# Nanobody mutations against a putative YheO-like domain-containing protein

The target was a putative YheO-like domain-containing protein from Alphaproteobacteria. Its binding site consisted of two stretches of the chain, each part helix and part loop. The binder was a 122-residue nanobody (VHH). None of these designs was made or assayed, so all structures and binding effects are computed predictions.

Target sequence: MFRKRYKKDPDPTIGRGTVVPLVHGLSEALGPDYCILFYALTGGREARVAAVANGALAGLAVGDAAPEADRAAIDESLNPGAPGSLQYFSITAAGRRLRSDLIRIDGAGDAPPGFLVLHYDMARVELLQELVSHLTGGRSPEVAQDAAARADGLVEQGLQRAAQHLGKPLSFAGKVEKIQVVEWLDREGFFLFKGAVEALAREMGNTKYTIYAYLRESRMRSPD

Starting nanobody: DVQLVESGGGSVQAGGSLRLSCAASGRTSSIESNAWFRQAPGKEREFVVAIKRATGSTSYADSVKGRFTISVDNAKDTVYLQMNSLKPEDTAVYYCAAVAKDPEIGDSVIYWGLGTQVTVSS

This is the structural model for those sequences.
Amino acid sequence: MFRKRYKKDPDPTIGRGTVVPLVHGLSEALGPDYCILFYALTGGREARVAAVANGALAGLAVGDAAPEADRAAIDESLNPGAPGSLQYFSITAAGRRLRSDLIRIDGAGDAPPGFLVLHYDMARVELLQELVSHLTGGRSPEVAQDAAARADGLVEQGLQRAAQHLGKPLSFAGKVEKIQVVEWLDREGFFLFKGAVEALAREMGNTKYTIYAYLRESRMRSPD
Amino acid sequence: DVQLVESGGGSVQAGGSLRLSCAASGRTSSIESNAWFRQAPGKEREFVVAIKRATGSTSYADSVKGRFTISVDNAKDTVYLQMNSLKPEDTAVYYCAAVAKDPEIGDSVIYWGLGTQVTVSS
Repeated sequence: MFRKRYKKDPDPTIGRGTVVPLVHGLSEALGPDYCILFYALTGGREARVAAVANGALAGLAVGDAAPEADRAAIDESLNPGAPGSLQYFSITAAGRRLRSDLIRIDGAGDAPPGFLVLHYDMARVELLQELVSHLTGGRSPEVAQDAAARADGLVEQGLQRAAQHLGKPLSFAGKVEKIQVVEWLDREGFFLFKGAVEALAREMGNTKYTIYAYLRESRMRSPD
Repeated sequence: DVQLVESGGGSVQAGGSLRLSCAASGRTSSIESNAWFRQAPGKEREFVVAIKRATGSTSYADSVKGRFTISVDNAKDTVYLQMNSLKPEDTAVYYCAAVAKDPEIGDSVIYWGLGTQVTVSS
């Protein structure tokens, strides 16, 4: 069953005046780890940001086109029989890993739907210095595969940068130096990638439990 | 558990060569990596070169790259540092180091030798 054709005004059920308070109200309620945004369809087909709170977290502003992951989720939500909400993952251009919830909001009558998206920042630390290309994590096997490959490369690059900064292989670092390396990597979001703890443990010659202990110690010393 | 003894230090003129040896004893089969560090008077100990036993992969400090070569003789449990084109700036006490896994806790431990003096005169 295809979606109905969109009609012009006179009064779509969700307009800009309703959406802006909703987006900002949710942002206040959920706190600084969320970016809350609403996509509207323009020209009947293109999704653009109509409202956003905390948009810097996702690198999005009013008027921007939906990134690939958000666009894919919007498209999936429009399939006949699709659930009204979807959960997915993506990576921003700045390398932040997001856990995302898309909620389709149907319009009254023939009005086009809108889409409320909640992006939860899984990496709060100013983390990756390297630009992650426009790879978006999503439900597509191809996109998920590309995101995993890029994440593995970022873990390897993080380890190389840490050893270069230290001036020696991480396995020859003393305990104080290892805690400092862990702190630096944590600030870069290194530990949000799957397998990162295991990779660092292997490179340092430590168990993963020792890495967890170093993380705990570094976070207690750096409340900022 | 792992003991390291350096030898081969001495005095040489700039441009000369020296070969350092580091004999390992004890739990040598648990050694994962070997390294050389050096400490000049009034300076902190600095990394020179390392080798991973499993892969043969090496890492060199920029200041010695192309002049120094690390190697391992597994049959003798001995690590060598070949130092060529020596400069006065290479004058230091050279320390052998090894990283070996501690079987009780699973973490690796760094073992150090006592050091051997290398002096490079102008």

Residues are numbered sequentially along each chain, not by an antibody scheme. In the starting model, one stretch of the site presented the aromatic ring of target F172 to binder S33 and A35 (CDR1), F37 (framework), and A97, V99 and I110 (CDR3). Binder F37 also lay against target K168, and framework residue F47 covered target K168 and P169.

The other stretch was polar. Binder K52 (CDR2) formed a salt bridge with target E203, while CDR3 residues D107 and S108 hydrogen-bonded to the target segment from G205 to T210. Each mutant was built on the best design available at that point, called the working design, and compared with it.

## 1. A35D

With the starting nanobody as the baseline, A35D sharply lowered predicted affinity. The CDR1 alanine had rested its methyl group against target F172, whereas the mutant could not be placed on the target with confidence. Aspartate is larger and charged, and stripping water from a carboxylate to bury it beside a phenyl ring was probably too costly. The mutation was dropped.

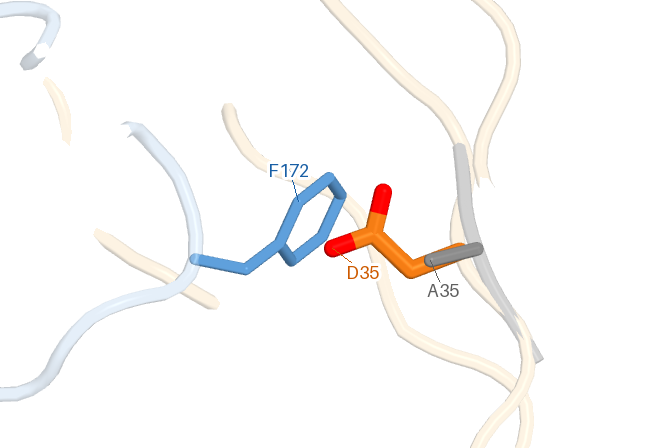
Binder A35D laid onto the earlier pose, with the old side chain in gray, the new one in orange and target F172 in blue. Here and below, any dashes link polar atoms that lie close in one sampled model; the text counts only contacts that most of the models share.

## 2. I110L

I110L left the binder's modelled hold on the target about as it was. Isoleucine at this CDR3 position touched target F172, and leucine did the same. The two are aliphatic isomers that differ in where they branch, so the contact appeared to tolerate a modest change of shape at constant size. The working design kept I110.

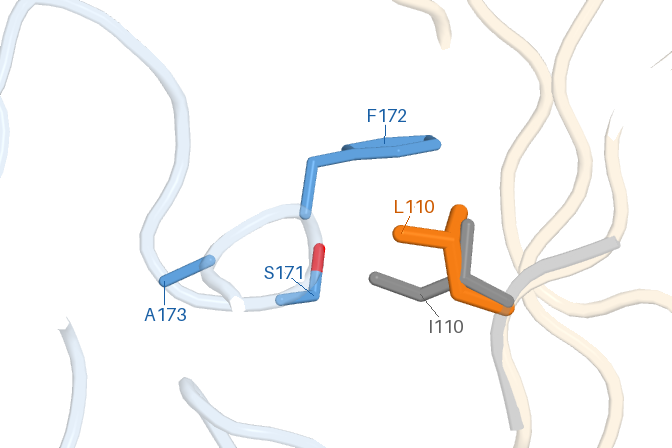
Binder I110L with target S171, F172 and A173.

## 3. S59M

The S59M mutant was expected to bind more tightly than the working design. Serine at this CDR2 position had only grazed target P169. Methionine lay against that proline and also reached target A163, G167 and K168. Its long, flexible, nonpolar side chain can follow a surface made of backbone, a proline ring and the hydrocarbon part of a lysine, and the extra buried surface likely explained the gain. S59M was carried forward.

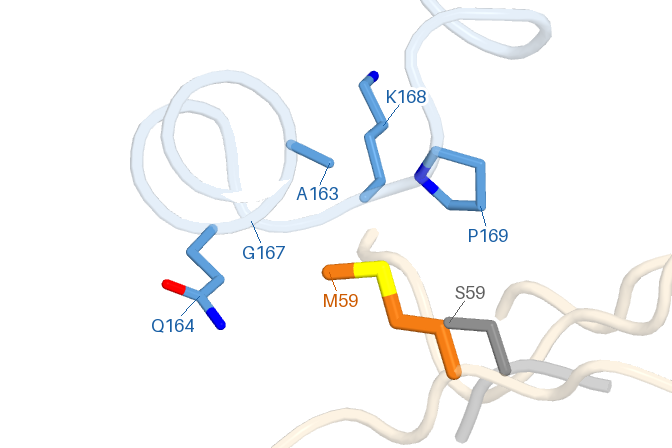
Binder S59M with target A163, Q164, G167, K168 and P169.

## 4. A97W

Relative to the working design, now carrying M59, A97W greatly reduced computed affinity. Binder A97, at the base of CDR3, had sat against target F172, and with tryptophan no reliable bound arrangement emerged. Aromatic rings can pair well when they have room, but here the indole probably claimed the space that the target's ring needed. Alanine was retained.

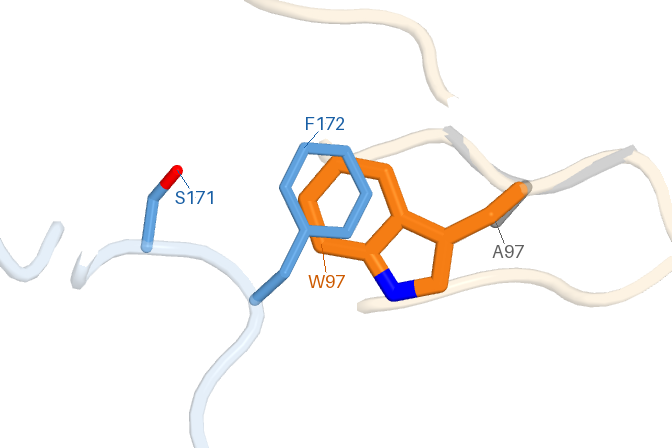
Binder A97W laid onto the earlier pose, with target S171 and F172.

## 5. K52R

K52R left the predicted grip on the target essentially unchanged. Arginine preserved the salt bridge from this CDR2 position to target E203, suggesting that either positive side chain could serve. Elsewhere, binder M59 lost its contact with target A163, at no evident net cost. The working design kept K52.

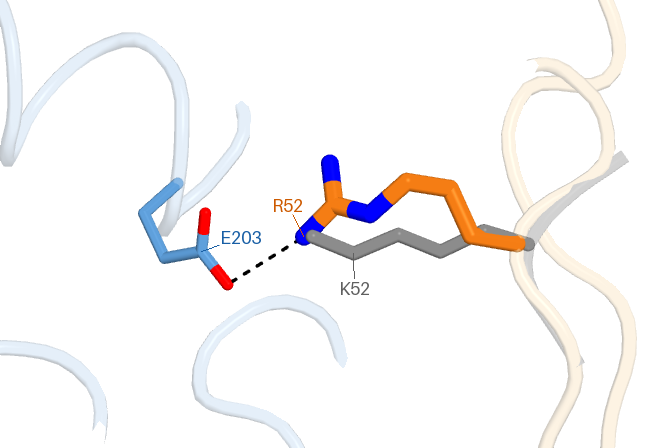
Binder K52R with target E203.

## 6. D107E

The D107E mutant was predicted to bind more tightly than the working design. In CDR3, aspartate had hydrogen-bonded to target N206, T210 and the backbone of T207, while resting against N206. Glutamate kept all of these and added both a hydrogen bond to the side chain of target T207 and close packing with that residue.

The extra methylene seemed to let the same negative charge settle better among the target's amide and hydroxyl donors. Neighbouring binder S108 gave up a hydrogen bond to the backbone of target G205, although the bond between their main chains remained. D107E joined S59M in the working design.

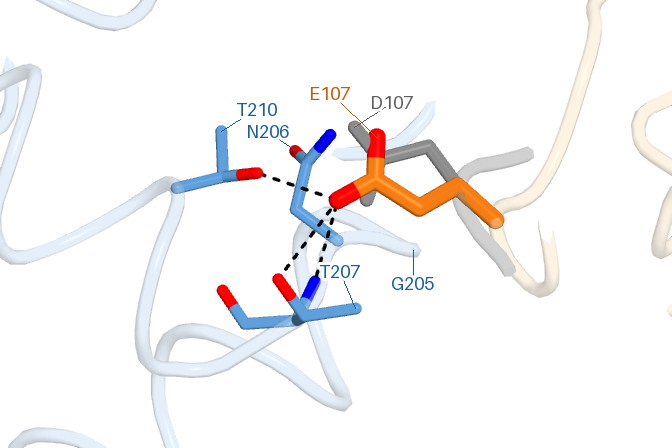
Binder D107E with target G205, N206, T207 and T210.

## 7. S108R

With the S59M/D107E working design as the baseline, S108R lowered predicted affinity. Both serine and arginine at this CDR3 position lay against target G205 and shared a main-chain hydrogen bond with it, so the contacts did not explain the loss. Arginine's bulk or positive charge may have been a burden that no new interaction repaid. The mutation was not kept.

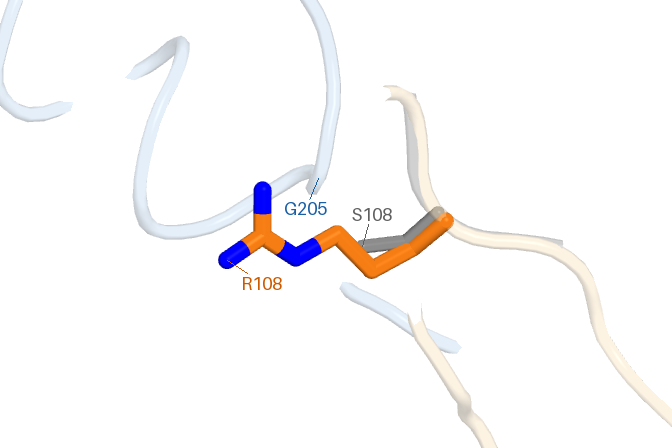
Binder S108R with target G205.

## 8. I110F

I110F loosened the modelled hold on the target. Phenylalanine maintained isoleucine's contact with target F172 and also touched target S171, but binder A97 lost its own contact with F172. The larger, rigid ring may have disturbed the way the target's ring sat against CDR3, so that reaching an additional residue came at the expense of the overall fit. I110 stayed.

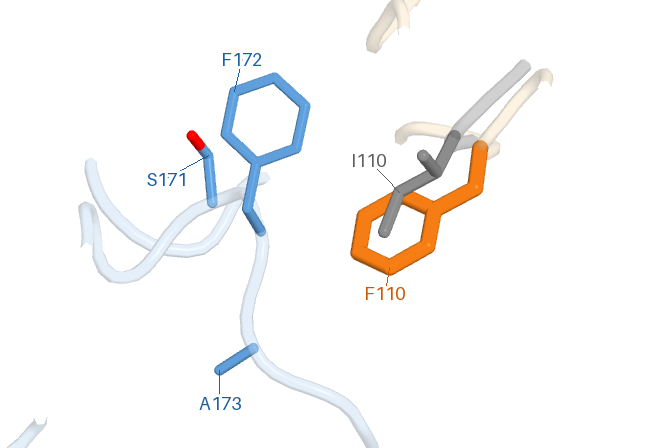
Binder I110F with target S171, F172 and A173.

## 9. I110Y

The I110Y mutant was expected to bind far less tightly than the working design. Tyrosine still met target F172, as isoleucine had, and the contacts alone did not account for so large a drop. Together with the leucine and phenylalanine mutants, it suggested a preference for aliphatic over aromatic side chains here, with the hydroxyl perhaps adding a penalty for crowding or burial. The mutation was discarded.

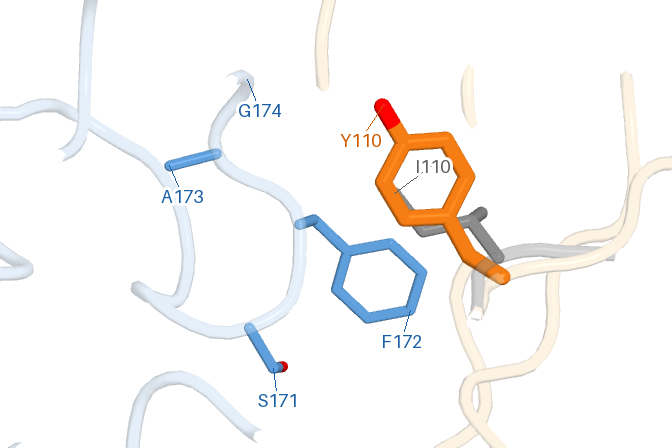
Binder I110Y, with the earlier binder laid onto the new pose, beside target S171, F172, A173 and G174.

## 10. S108N

S108N kept computed affinity near that of the working design. Like serine, asparagine sat against target G205 and preserved the main-chain hydrogen bond. Such a bond does not require a particular side chain, which may be why another compact, neutral residue was tolerated, although arginine had shown that the tolerance had limits. S108 was retained.

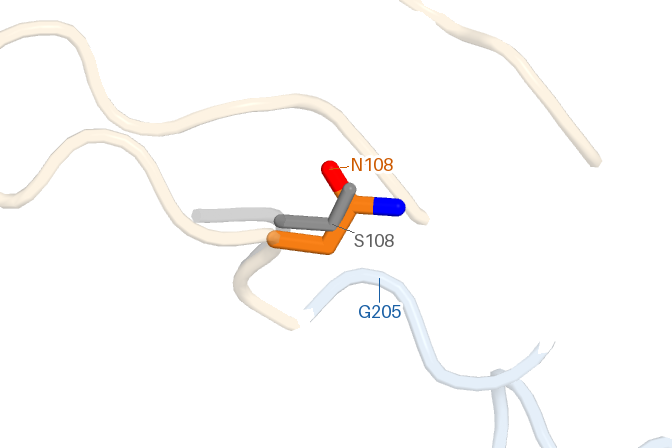
Binder S108N with target G205.

## 11. A98P

A98P left the predicted hold on the target much looser. Neither alanine nor proline at this CDR3 position did more than brush target F172, but the flanking residues were affected: binder A97 lost contact with target F172, and binder V99 with target S171. Proline restricts the backbone and lacks an amide hydrogen, so it probably distorted the strand that positioned those neighbours. The working design kept A98.

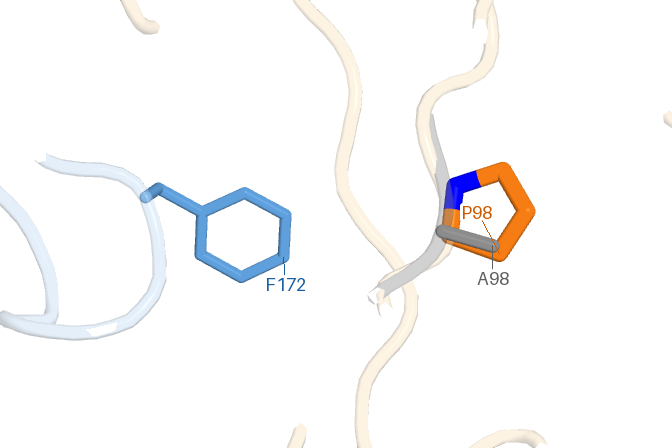
Binder A98P with target F172.

## 12. N34D

The N34D mutant was predicted to bind about as well as the working design. This CDR1 residue had only marginal contact with target F172 before and after the change. The contrast with aspartate at adjacent binder position 35 suggested that position 34 lay outside the closely packed surface, where a new charge mattered little. The mutation was not adopted.

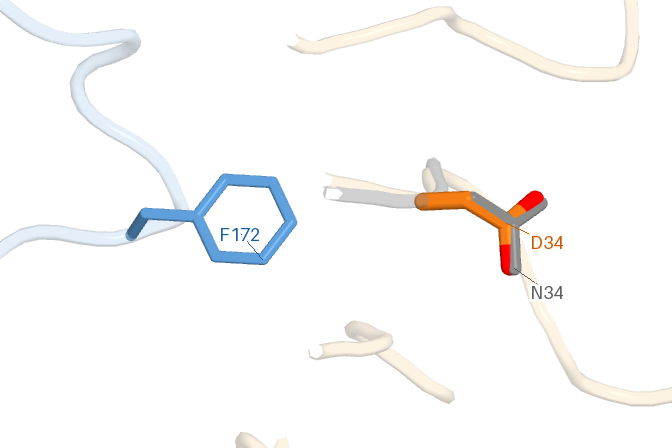
Binder N34D with target F172.

## 13. A35M

Against the working design, A35M caused a large fall in predicted affinity. Alanine had fitted against target F172, but the methionine mutant yielded no dependable model of the complex. Methionine is nonpolar, so charge could not explain both this result and that of A35D. The simplest shared reading was that this CDR1 position had little room for anything larger than alanine. A35 stayed.

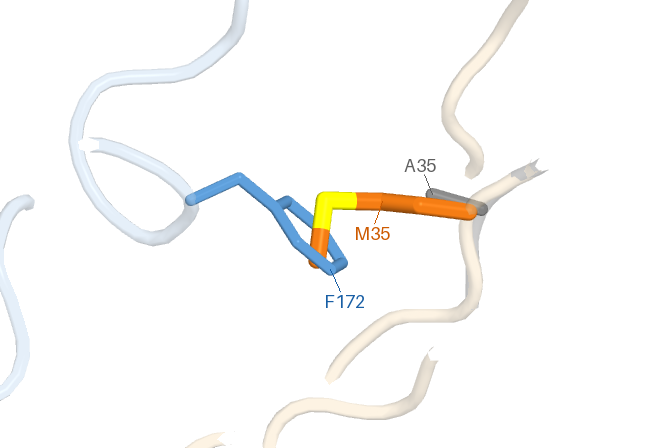
Binder A35M laid onto the earlier pose, with target F172.

## 14. N34G

N34G left the modelled hold on the target roughly where it was. Glycine, like asparagine, scarcely met target F172. Since removing the side chain made as little difference as giving it a charge, it probably contributed little to the interface. The working design kept N34.

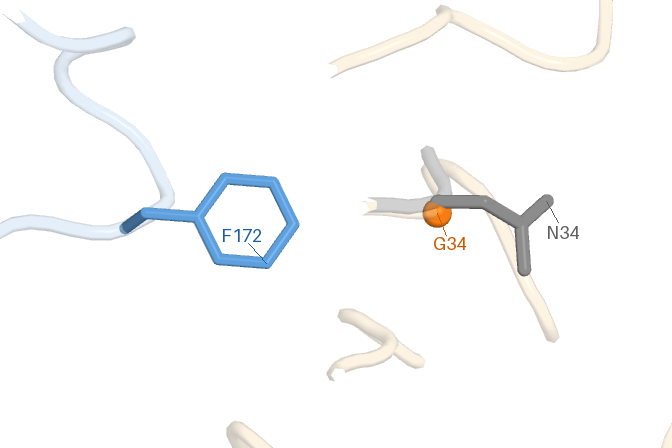
Binder N34G with target F172.

## 15. E107Q

The E107Q mutant was expected to bind less tightly than the working design. Glutamine retained only a hydrogen bond to target N206, losing glutamate's bonds to target T207 and T210 and its packing against N206 and T207. The side chains are nearly the same size, but the neutral amide replaces an acceptor oxygen with a donor group. Read alongside D107E, this implied that the CDR3 position benefited from both length and a carboxylate. E107 was retained.

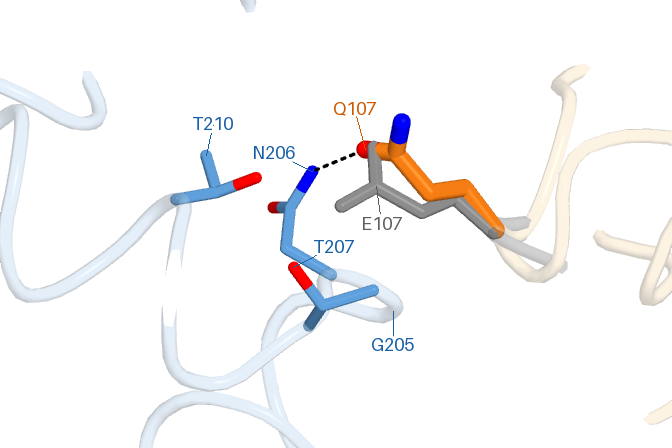
Binder E107Q with target G205, N206, T207 and T210.

## Final design

The best design overall was S59M/D107E. It was predicted to bind far better than the starting nanobody, and its interface was modelled with moderate confidence.

Final sequence: DVQLVESGGGSVQAGGSLRLSCAASGRTSSIESNAWFRQAPGKEREFVVAIKRATGSTMYADSVKGRFTISVDNAKDTVYLQMNSLKPEDTAVYYCAAVAKDPEIGESVIYWGLGTQVTVSS

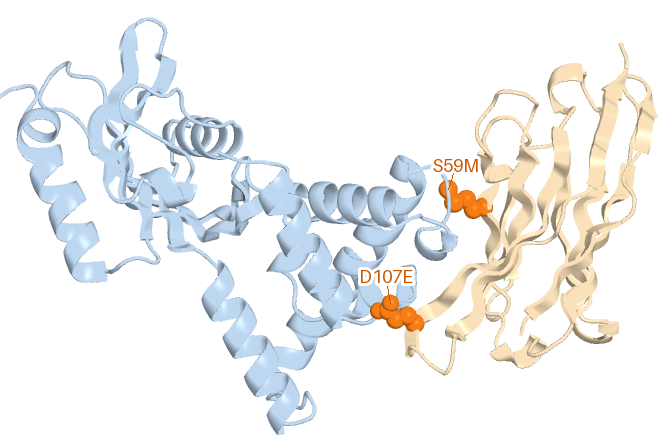
The final complex, with the target in pale blue, the binder in pale orange and the side chains changed by S59M/D107E as orange spheres.

## What the predictions favored

The predictions favored a snug, largely nonpolar pocket for target F172, with small alanines at binder positions 35 and 97 and isoleucine or leucine at 110. Binder S33, F37 and V99 completed the pocket, and F47 and A50 met target P169, but these were never varied. Next to them, a long nonpolar methionine at binder position 59 was preferred to serine for covering target A163 and G167 to P169.

On the polar side, the models favored glutamate at binder position 107, facing target N206, T207 and T210. Lysine and arginine served equally at binder position 52 opposite target E203, as did serine and asparagine at 108, whose main chain paired with target G205. Binder position 34 accepted both replacements tried.

The binder changes to avoid, according to these predictions, were larger side chains at 35, bulk at 97, proline at 98, aromatic rings at 110, arginine at 108 and loss of the carboxylate at 107.